Mutating a minibinder against dTDP-4-dehydrorhamnose reductase

The target was dTDP-4-dehydrorhamnose reductase, an enzyme that helps make the sugar rhamnose. Its binding site was formed mainly by loops and helices, and the binder was a small, largely helical protein of 88 residues. All structures and effects described here came from computational prediction, and none was confirmed by experiment.

Target sequence: MLMLKIALTGADGLVGSRIVELLKDDFEFIPLPQKLMDITNKEHVDNALKNLDFNIFFHLAAFTNVPGAETNKELCFKINRDGTKNVYEAVKQKQKKFIYVSTDFVFDGISPPYNEDSLPNPIGVYALSKYEGEKIVNPPAGGQAMIVRIAYPYRTSFELKKDFFRTFKFYLENNKPLSMITDSLMTPTFIDDIAYGLKYLFNNYKPEIYHLVGSQSISPYDAAMKVAETFNLDKSLIGKTTYEEYILGKARLPQFATIKSNKNNFWKMKTFGEGLDVIKKQISK

Starting binder sequence: DRDRDRDREKVKITKEEVKIFRAALDAVENDGADGNDMDDFMDIGDFLANLYEFASDDGGIEVSVDLVLFFLDLFLSLLSRALARRAQ

This is the structural model for those sequences.
């Protein structure tokens, strides 16, 4: 019959562009870039959605720059909190399904592991702004929307910016030494796995929280070593530092971001090594 | 009182200006960066990607001068360090 129609923000970004690329034959995506819908302008949002025919609204766009958020809290909250509120309220008025993409940064990283039932405690402006968005779409009186949390996404290629994987690879390929944290953990998540997890969730919508996160938590040091191993790069370039030395004078990030899923029984998320093996095959084709 | 002044000093950044800054950032990173600078390059790159994402095609995006100066100062520091390494 007819494909599900998915209106979305963030279709041009790191994560969104790959989701659309991989799932374009399964769903009818309706991108709403800022030109068509400025999420910070409630009237503009209301007008853009008034007569738009869609089944699910997938809200991915966000201000994601952590030091920029500390420098300009107003802009960060205007986009991440107020923008989410504008879009969610307009979608709710149309009685349509809503998916909010959030972050592992809602957890403080002090007492891992974190699953869908774990209580958030955001540290820093970016994380707080995203958690305020979660509270808007899932108020204490009862959730009305699906929340999907992701963590440290990476992919084969993207022109607008590097993710952490492509940054490590770039430095190693150019014989540039690295100084990598040994006493923190991140949960690298292959973007293709996010896309296929979302394929299930688009077809099986529930207004609940889901973690679509990689199956392995790893230090930045061990991640850089895995990159060097997979792409035959010089491991002697990879030096060590500590979290406290790294974070001095910077916006604080969760130290032990060991995020897991108790609710993902529908798509097997790769380890970092497995994701890199897929990327290596994608590059050679 | 300084919080009340946040809306006074804004600058409009166009998508074309973001592309120009991106090219300059890439040139400095390719030529002179080392691993100690990696996070600063990533932070500026991510900021530029956000500006590009939220800018309109014909109007750009309005941002505070303080935010622009923060990242401009960071970029100039990266450039200075890169030039110092080439002199060695």
């Amino acid at each position: 019959m007819l494909m599900l129609k998915i209106a979305l923000t963030g279709a041009d970004g790191l994560v969104g562009s790959r989701i659309v690329e991989l799932l374009k034959d399964d769903f009818e995506f309706i991108p709403l870039p800022q030109k068509l819908m400025d999420i910070t302008n409630k009237e503009h949002v209301d007008n853009a959605l008034k007569n738009l025919d869609f089944n699910i609204f997938f809200h991915l766009a966000a201000f994601t720059n952590v030091p920029g958020a500390e420098t300009n809290k107003e802009l960060c909250f205007k986009i991440n909190r107020d923008g989410t509120k504008n879009v969610y309220e307009a979608v709710k008025q149309k009685q349509k399904k809503f998916i909010y993409v959030s972050t592992d940064f809602v957890f403080d990283g002090i007492s891992p592991p974190y699953n869908e039932d774990s209580l958030p405690n955001p540290i820093g402006v970016y994380a707080l702004s995203k958690y305020e968005g979660e509270k808007i779409v899932n108020p204490p009186a009862g959730g009305q929307a699906m929340i999907v949390r992701i963590a440290y996404p990476y992919r084969t290629s993207f022109e607008l910016k590097k993710d952490f994987f492509r940054t490590f690879k770039f430095y190693l390929e150019n014989n540039k030494p690295l100084s990598m944290i040994t006493d923190s953990l991140m949960t690298p998540t292959f973007i293709d796995d996010i896309a296929y997890g979302l394929k299930y969730l688009f077809n099986n919508y529930k207004p609940e929280i889901y973690h679509l996160v990689g199956s392995q938590s790893i230090s930045p040091y061990d991640a850089a070593m895995k990159v060097a191993e997979t792409f035959n790069l010089d491991k002697s370039l990879i030096g060590k530092t500590t979290y406290e030395e790294y974070i001095l004078g910077k916006a604080r990030l969760p130290q032990f971001a060991t995020i897991k899923s108790n609710k993902n029984n529908f798509w097997k998320m790769k380890t970092f090594g497995e994701g890199l093996d897929v990327i290596k095959k994608q590059i050679s084709k | 009182d300084r919080d009340r002044d946040r809306d006074r000093e804004k600058v409009k950044i166009t998508k074309e200006e973001v592309k120009i800054f991106r090219a300059a950032l890439d040139a400095v990173e390719n030529d002179g960066a080392d691993g100690n600078d990696m996070d600063d390059f990533m932070d500026i790159g991510d900021f530029l990607a956000n500006l590009y994402e939220f800018a309109s095609d014909d109007g750009g995006i309005e941002v505070s001068v303080d935010l622009v100066l923060f990242f401009l100062d960071l970029f100039l520091s990266l450039l200075s360090r890169a030039l110092a390494r080439r002199a060695q």

Each candidate was made from the incumbent, the best design up to that point, and compared with it. Mutations were always in the binder, and the target's residues are marked as such.

The first candidate changed Ala55 to Gly and Asp66 to Met, and was predicted to grip the target far less tightly. Ala55, in a loop, had only grazed target Gln34, and Asp66, in helix 4, had grazed target Thr71. The candidate could not be placed on the target with confidence. Such faint contacts did not explain the loss, and neither mutation could be blamed alone.

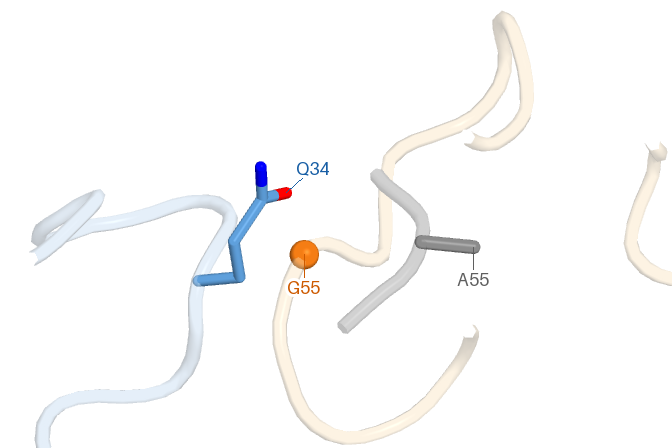
Ala55 to Gly near target Gln34, laid onto the earlier pose, with the old side chain gray, the new one orange and target residues blue. The close-ups each come from a single predicted structure, whose polar contacts are dashed; the discussion ignores those that don't recur across predictions.

For Asp7 to Asn, in helix 1, the predicted binding outlook was neutral. Asp7 had sat near the like charge of target Glu74, whereas Asn7 made no lasting contact. Any repulsion there apparently mattered little, and the starting design remained the incumbent.

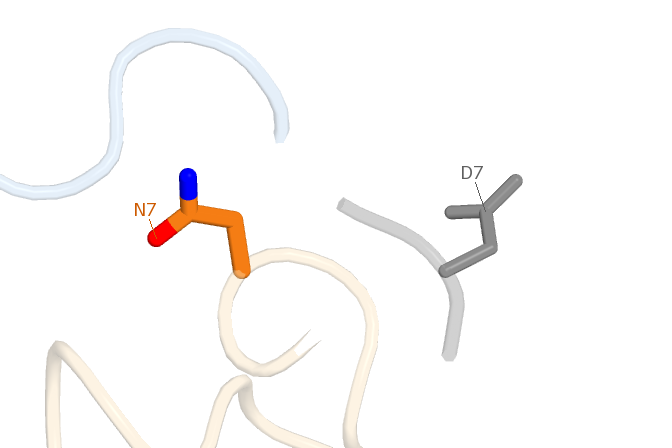
Asp7 to Asn, with the old binder laid onto the new pose and no target residue close enough to draw.

With Asp27 replacing Ala27 in helix 2, the modelled association seemed to improve. Neither side chain touched the target consistently, so the contacts offered no explanation. Ala27 to Asp was carried forward in the new incumbent.

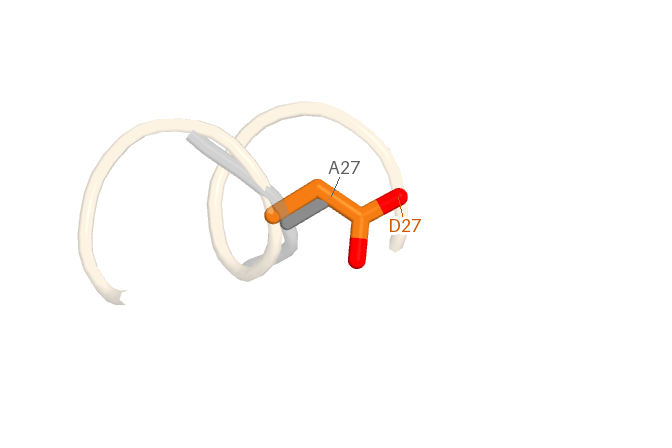
Ala27 to Asp, with no target residue close enough to draw.

Carrying Asp39 to Pro, the computed complex appeared far less stable than the incumbent's. Asp39, in helix 3, had both packed against target Tyr246 and hydrogen bonded to it. Proline kept only the packing, and binder Asp57 also lost its salt bridge to target Lys35. Proline cannot donate the backbone hydrogen bond that a helix needs, so it may have strained helix 3 as well as removing a polar contact.

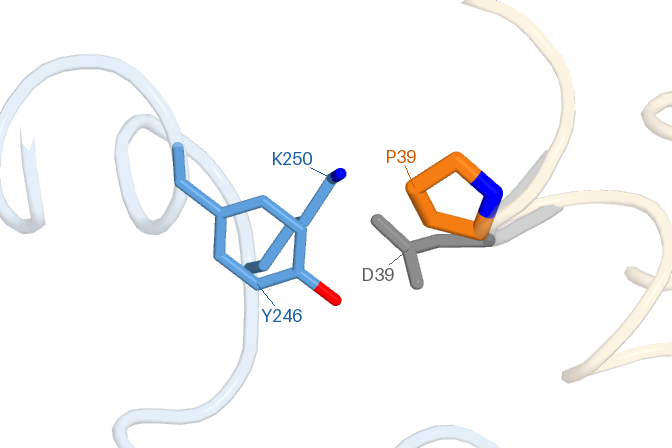
Asp39 to Pro, with target Tyr246 and Lys250.

With Phe47 to Trp installed in helix 3, the design was predicted to be an inferior binder. Both rings only brushed target Asn65. The larger one gained nothing and may have been harder to accommodate, though the contacts showed no clear cause.

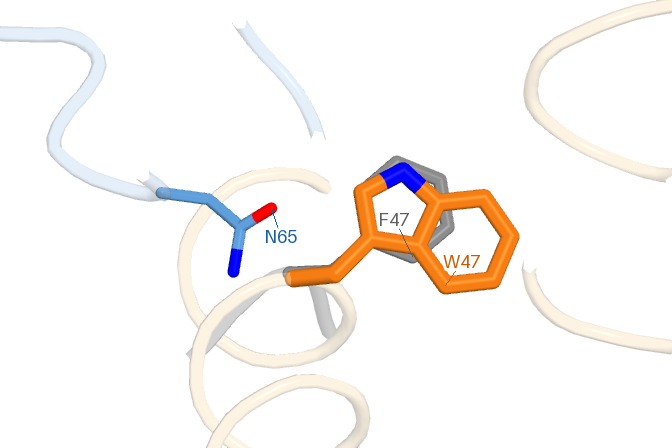
Phe47 to Trp, with target Asn65.

The next candidate combined Asn36 to Asp, Met38 to Ala and Leu67 to Ala, which together were expected to raise affinity. Position 36, in helix 3, stayed at the fringe of the interface. Nearby Met38 had lain against target Thr167, Phe168, Tyr171 and Met180, of which alanine kept only Tyr171. In helix 4, Leu67 had reached target Gly68, Thr71 and Asn72, and alanine kept only Thr71.

Elsewhere, binder Ser64 lost a hydrogen bond to target Asn72, but binder Lys10 formed a salt bridge with target Glu74, binder Asp34 met target Pro177, and binder Phe47 settled against target Phe63. Smaller side chains may have let the helices seat better, although no single mutation could be credited. All three passed into the new incumbent.

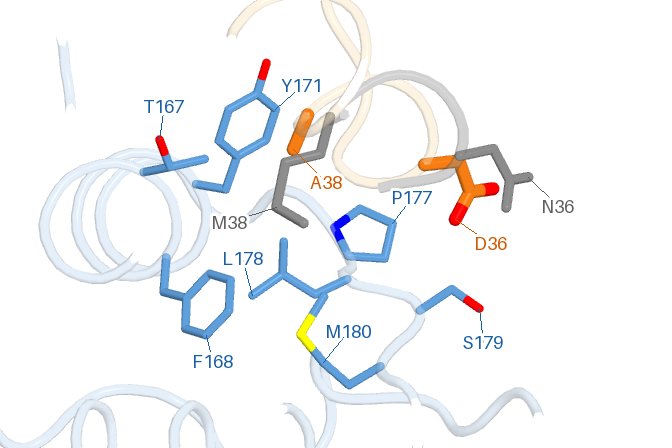
Met38 to Ala and Asn36 to Asp, with target Thr167, Phe168, Tyr171, Pro177, Ser179 and Met180.

The Asn50 to Tyr form was predicted to hold the target much more loosely. Asn50, in helix 3, had packed on target Phe63 and hydrogen bonded to target Thr64 and the backbone of target Thr64 and Asn65. Tyrosine gave all this up and lay against target Ile79. The binder shifted, losing the salt bridge from its Lys10 to target Glu74, though its Lys15 found one with target Asp12. The ring was probably too long for a spot where a short polar group could reach the target backbone.

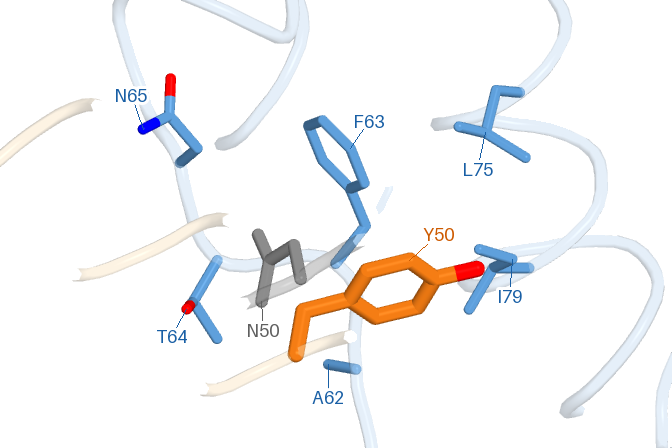
Asn50 to Tyr, with target Ala62, Phe63, Thr64, Asn65, Leu75 and Ile79.

For Arg22 to Leu with Ala67 to His, the computed outlook was strongly negative. In helix 2, leucine could not reproduce the hydrogen bond from Arg22 to the backbone of target Leu160. His67 traded target Thr71 for target Phe63, Gly68 and Asn72, hydrogen bonding to the last, while binder Phe47 lost its packing on target Phe63, Asn65 and Gly68. Histidine may have displaced Phe47, but either mutation could have done the harm.

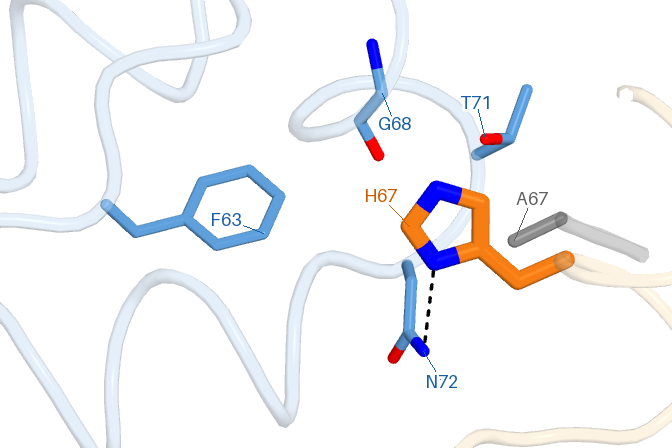
Ala67 to His, with target Phe63, Gly68, Thr71 and Asn72.

With Asn30 to Phe and Glu62 to Asn, the predicted association seemed to hold. Asn30, in helix 2, had skimmed target Phe170, whereas Phe30 packed on it and made a backbone hydrogen bond to target Lys176. Position 62, in strand 2, remained marginal to target Asn72 and Leu75. The added aromatic contact brought no net gain in this pairing, and the incumbent stayed.

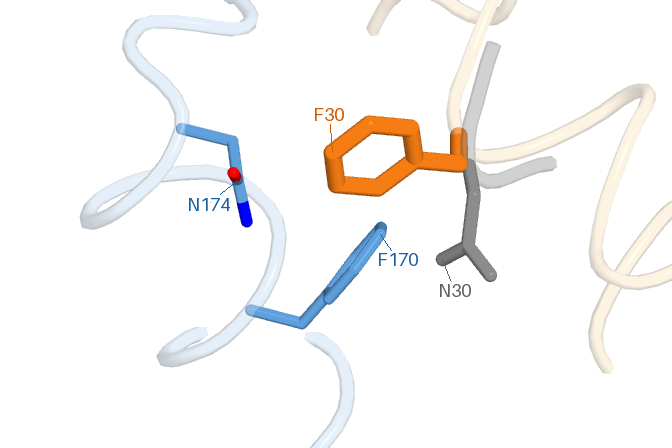
Asn30 to Phe, with target Phe170 and Asn174.

Carrying Asp36 to Tyr, Asn50 to His and Phe71 to Leu, the modelled complex appeared far less stable. Tyr36 stayed peripheral, and His50 kept hydrogen bonds to target Thr64 but lost the one to the backbone of target Asn65. Leu71, in helix 4, failed to keep the phenylalanine's contact with target Pro67 and Gly68. Binder Ala67 and Phe70 also came away from target Thr71 and Pro67, respectively. A loosened helix 4 was a plausible cause, but the mutations were not tested separately.

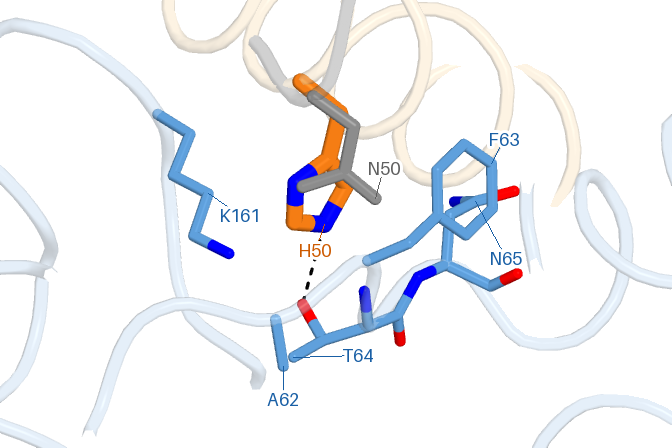
Asn50 to His, with target Ala62, Phe63, Thr64, Asn65 and Lys161.

With Gly35 to Arg and Glu53 to Arg installed, both in helix 3, the candidate was predicted to be an equivalent binder. Arg35 packed on target Pro177 and Leu178 in place of the glycine's backbone hydrogen bond to target Pro177. Position 53, previously only in light contact, gained a salt bridge to target Asp12, while binder Asn50 lost its bond to the backbone of target Asn65. Gains and losses may have cancelled, and neither mutation was kept.

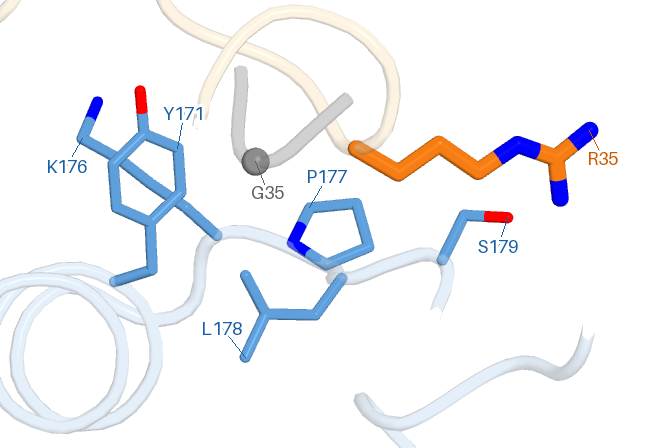
Gly35 to Arg, with target Tyr171, Lys176, Pro177, Leu178 and Ser179.

Ala67 to Lys, on its own, was expected to lower affinity sharply. Lysine lay against target Asn72 instead of Thr71, and binder Phe47 again lost target Phe63, Asn65 and Gly68. This suggested that a long, charged side chain here was enough to disturb the neighboring aromatic packing.

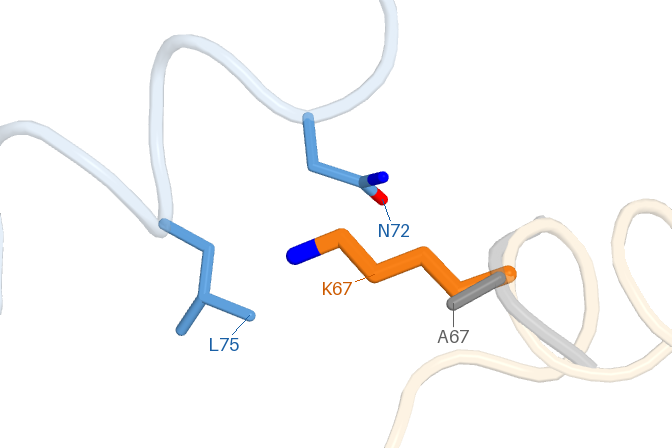
Ala67 to Lys, with target Asn72 and Leu75 and the old binder laid onto the new pose.

The Glu29 to Phe form was predicted to grip less tightly. Glu29, in helix 2, had formed a salt bridge with target Lys162 and a hydrogen bond with target Tyr171, while packing on target Phe170 and Tyr171. Phenylalanine extended that packing to target Asn174 and Lys176 but could make neither polar bond. The broader contact apparently did not make up for them.

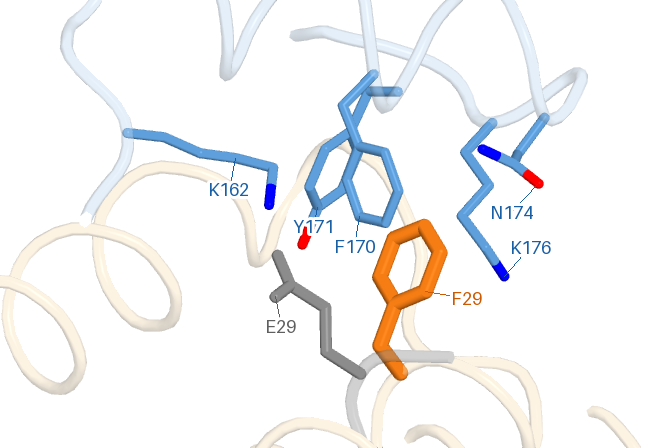
Glu29 to Phe, with target Lys162, Phe170, Tyr171, Asn174 and Lys176.

For Asp46 to Ala with Phe54 to Asn, both in helix 3, the predicted outlook was very poor. Asp46 had hydrogen bonded to target Asn65 and paired with target Lys161, and Phe54 had rested on target Ala61, Ala62 and Ile79. No reliable binding arrangement emerged. The pair removed a charged contact and a hydrophobic one together, so their shares of the loss were unknown.

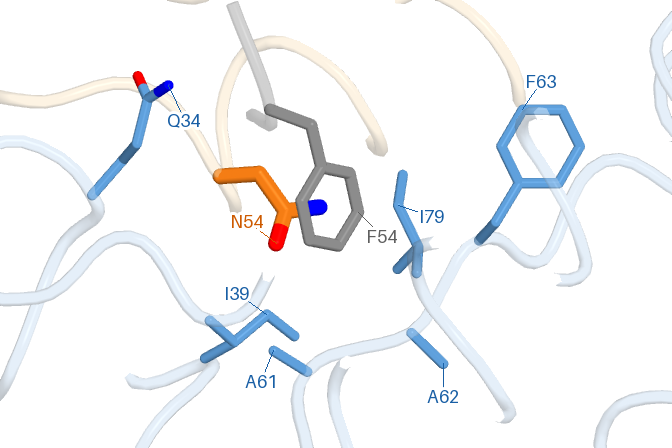
Phe54 to Asn, with target Gln34, Ile39, Ala61, Ala62, Phe63 and Ile79.

With Arg22 to Met, Ala55 to Thr and Ala67 to Asp, the modelled association seemed to deteriorate greatly. Met22 packed on target Leu160 without the arginine's hydrogen bond, and Thr55, like alanine, only grazed target Gln34. Asp67 hardly reached target Thr71 and Asn72, and binder Phe47 lost target Asn65 and Gly68. This fitted a dislike of polar side chains at position 67, though the other mutations may have contributed.

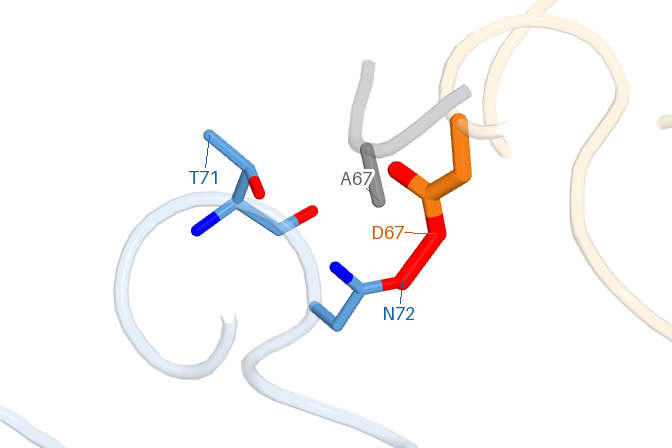
Ala67 to Asp, with target Thr71 and Asn72.

Carrying Phe54 to Arg, the computed complex appeared much less stable. Arginine abandoned the patch of target Ala61, Ala62 and Ile79, making only a backbone hydrogen bond to target Gln34. The binder moved, breaking its Lys10 salt bridge to target Glu74 and pulling its Phe47 off target Phe63 and Asn65. The phenylalanine had probably been a hydrophobic anchor that a charged side chain could not replace.

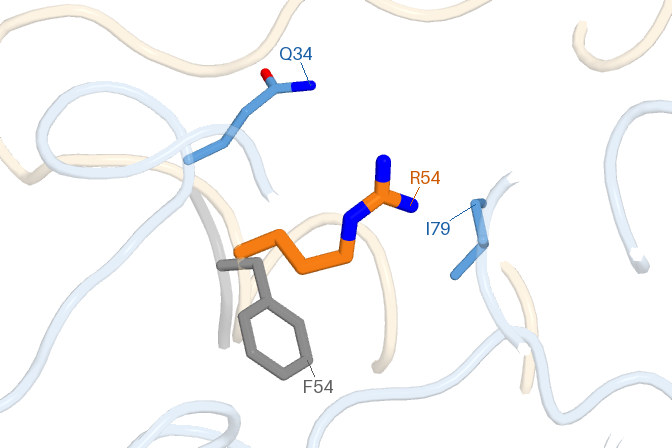
Phe54 to Arg, with target Gln34 and Ile79 and the old binder laid onto the new pose.

With Asp34 to Ser and Asn50 to Asp installed, the candidate was predicted to be a superior binder. Ser34, in a loop, touched target Pro177 more lightly than aspartate had. Asp50, nearly the same shape as asparagine, preserved the packing on target Phe63 and the hydrogen bonds to target Thr64 and Asn65. Binder Met42 gained packing on target Asp163 and Phe164, and binder Asp46 packed on target Asn65 but lost its salt bridge to target Lys161. A carboxylate is a strong acceptor for backbone amides, which may have helped, but neither mutation was tested alone. Both were kept.

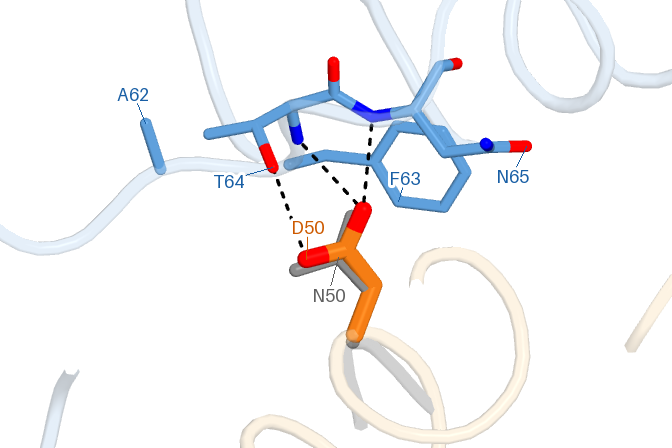
Asn50 to Asp, with target Ala62, Phe63, Thr64 and Asn65.

This last incumbent was the best design overall, with a confidently modelled interface and predicted binding far better than the start's. It carried Ala27 to Asp, Asp34 to Ser, Asn36 to Asp, Met38 to Ala, Asn50 to Asp and Leu67 to Ala.

Final binder sequence: DRDRDRDREKVKITKEEVKIFRAALDDVENDGASGDDADDFMDIGDFLADLYEFASDDGGIEVSVDAVLFFLDLFLSLLSRALARRAQ

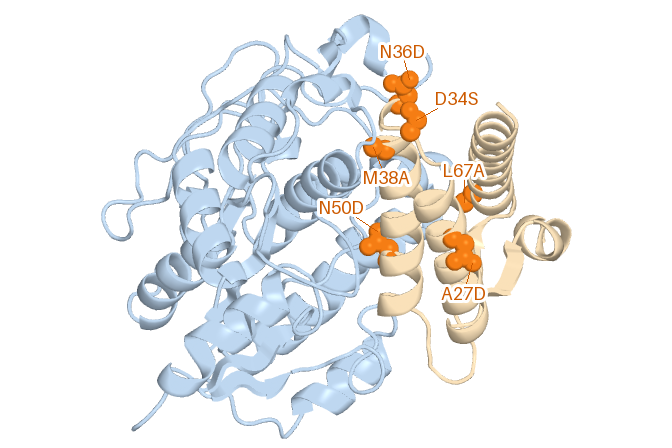
The final complex, with the target pale blue, the binder pale orange and the side chains that differ from the start as orange spheres.

Against this target, the predictions favored an interface built around binder helix 3. They favored a short hydrogen bonding side chain, Asp or Asn, at binder position 50 for target Thr64 and Asn65, flanked by Phe47 on target Phe63 and Phe54 on target Ala61, Ala62 and Ile79. Acidic side chains suited binder position 29, facing target Lys162 and Tyr171, and position 39, facing target Tyr246. The best design also kept binder Phe70 and Phe71 against target Pro67 and had alanine at binder positions 38 and 67, although these choices were never isolated.

The predictions argued against proline at binder position 39, tryptophan at 47, tyrosine at 50, arginine at 54, and polar or charged side chains at 67, most clearly lysine. They also argued against trading the polar bonds of binder Glu29 for more packing.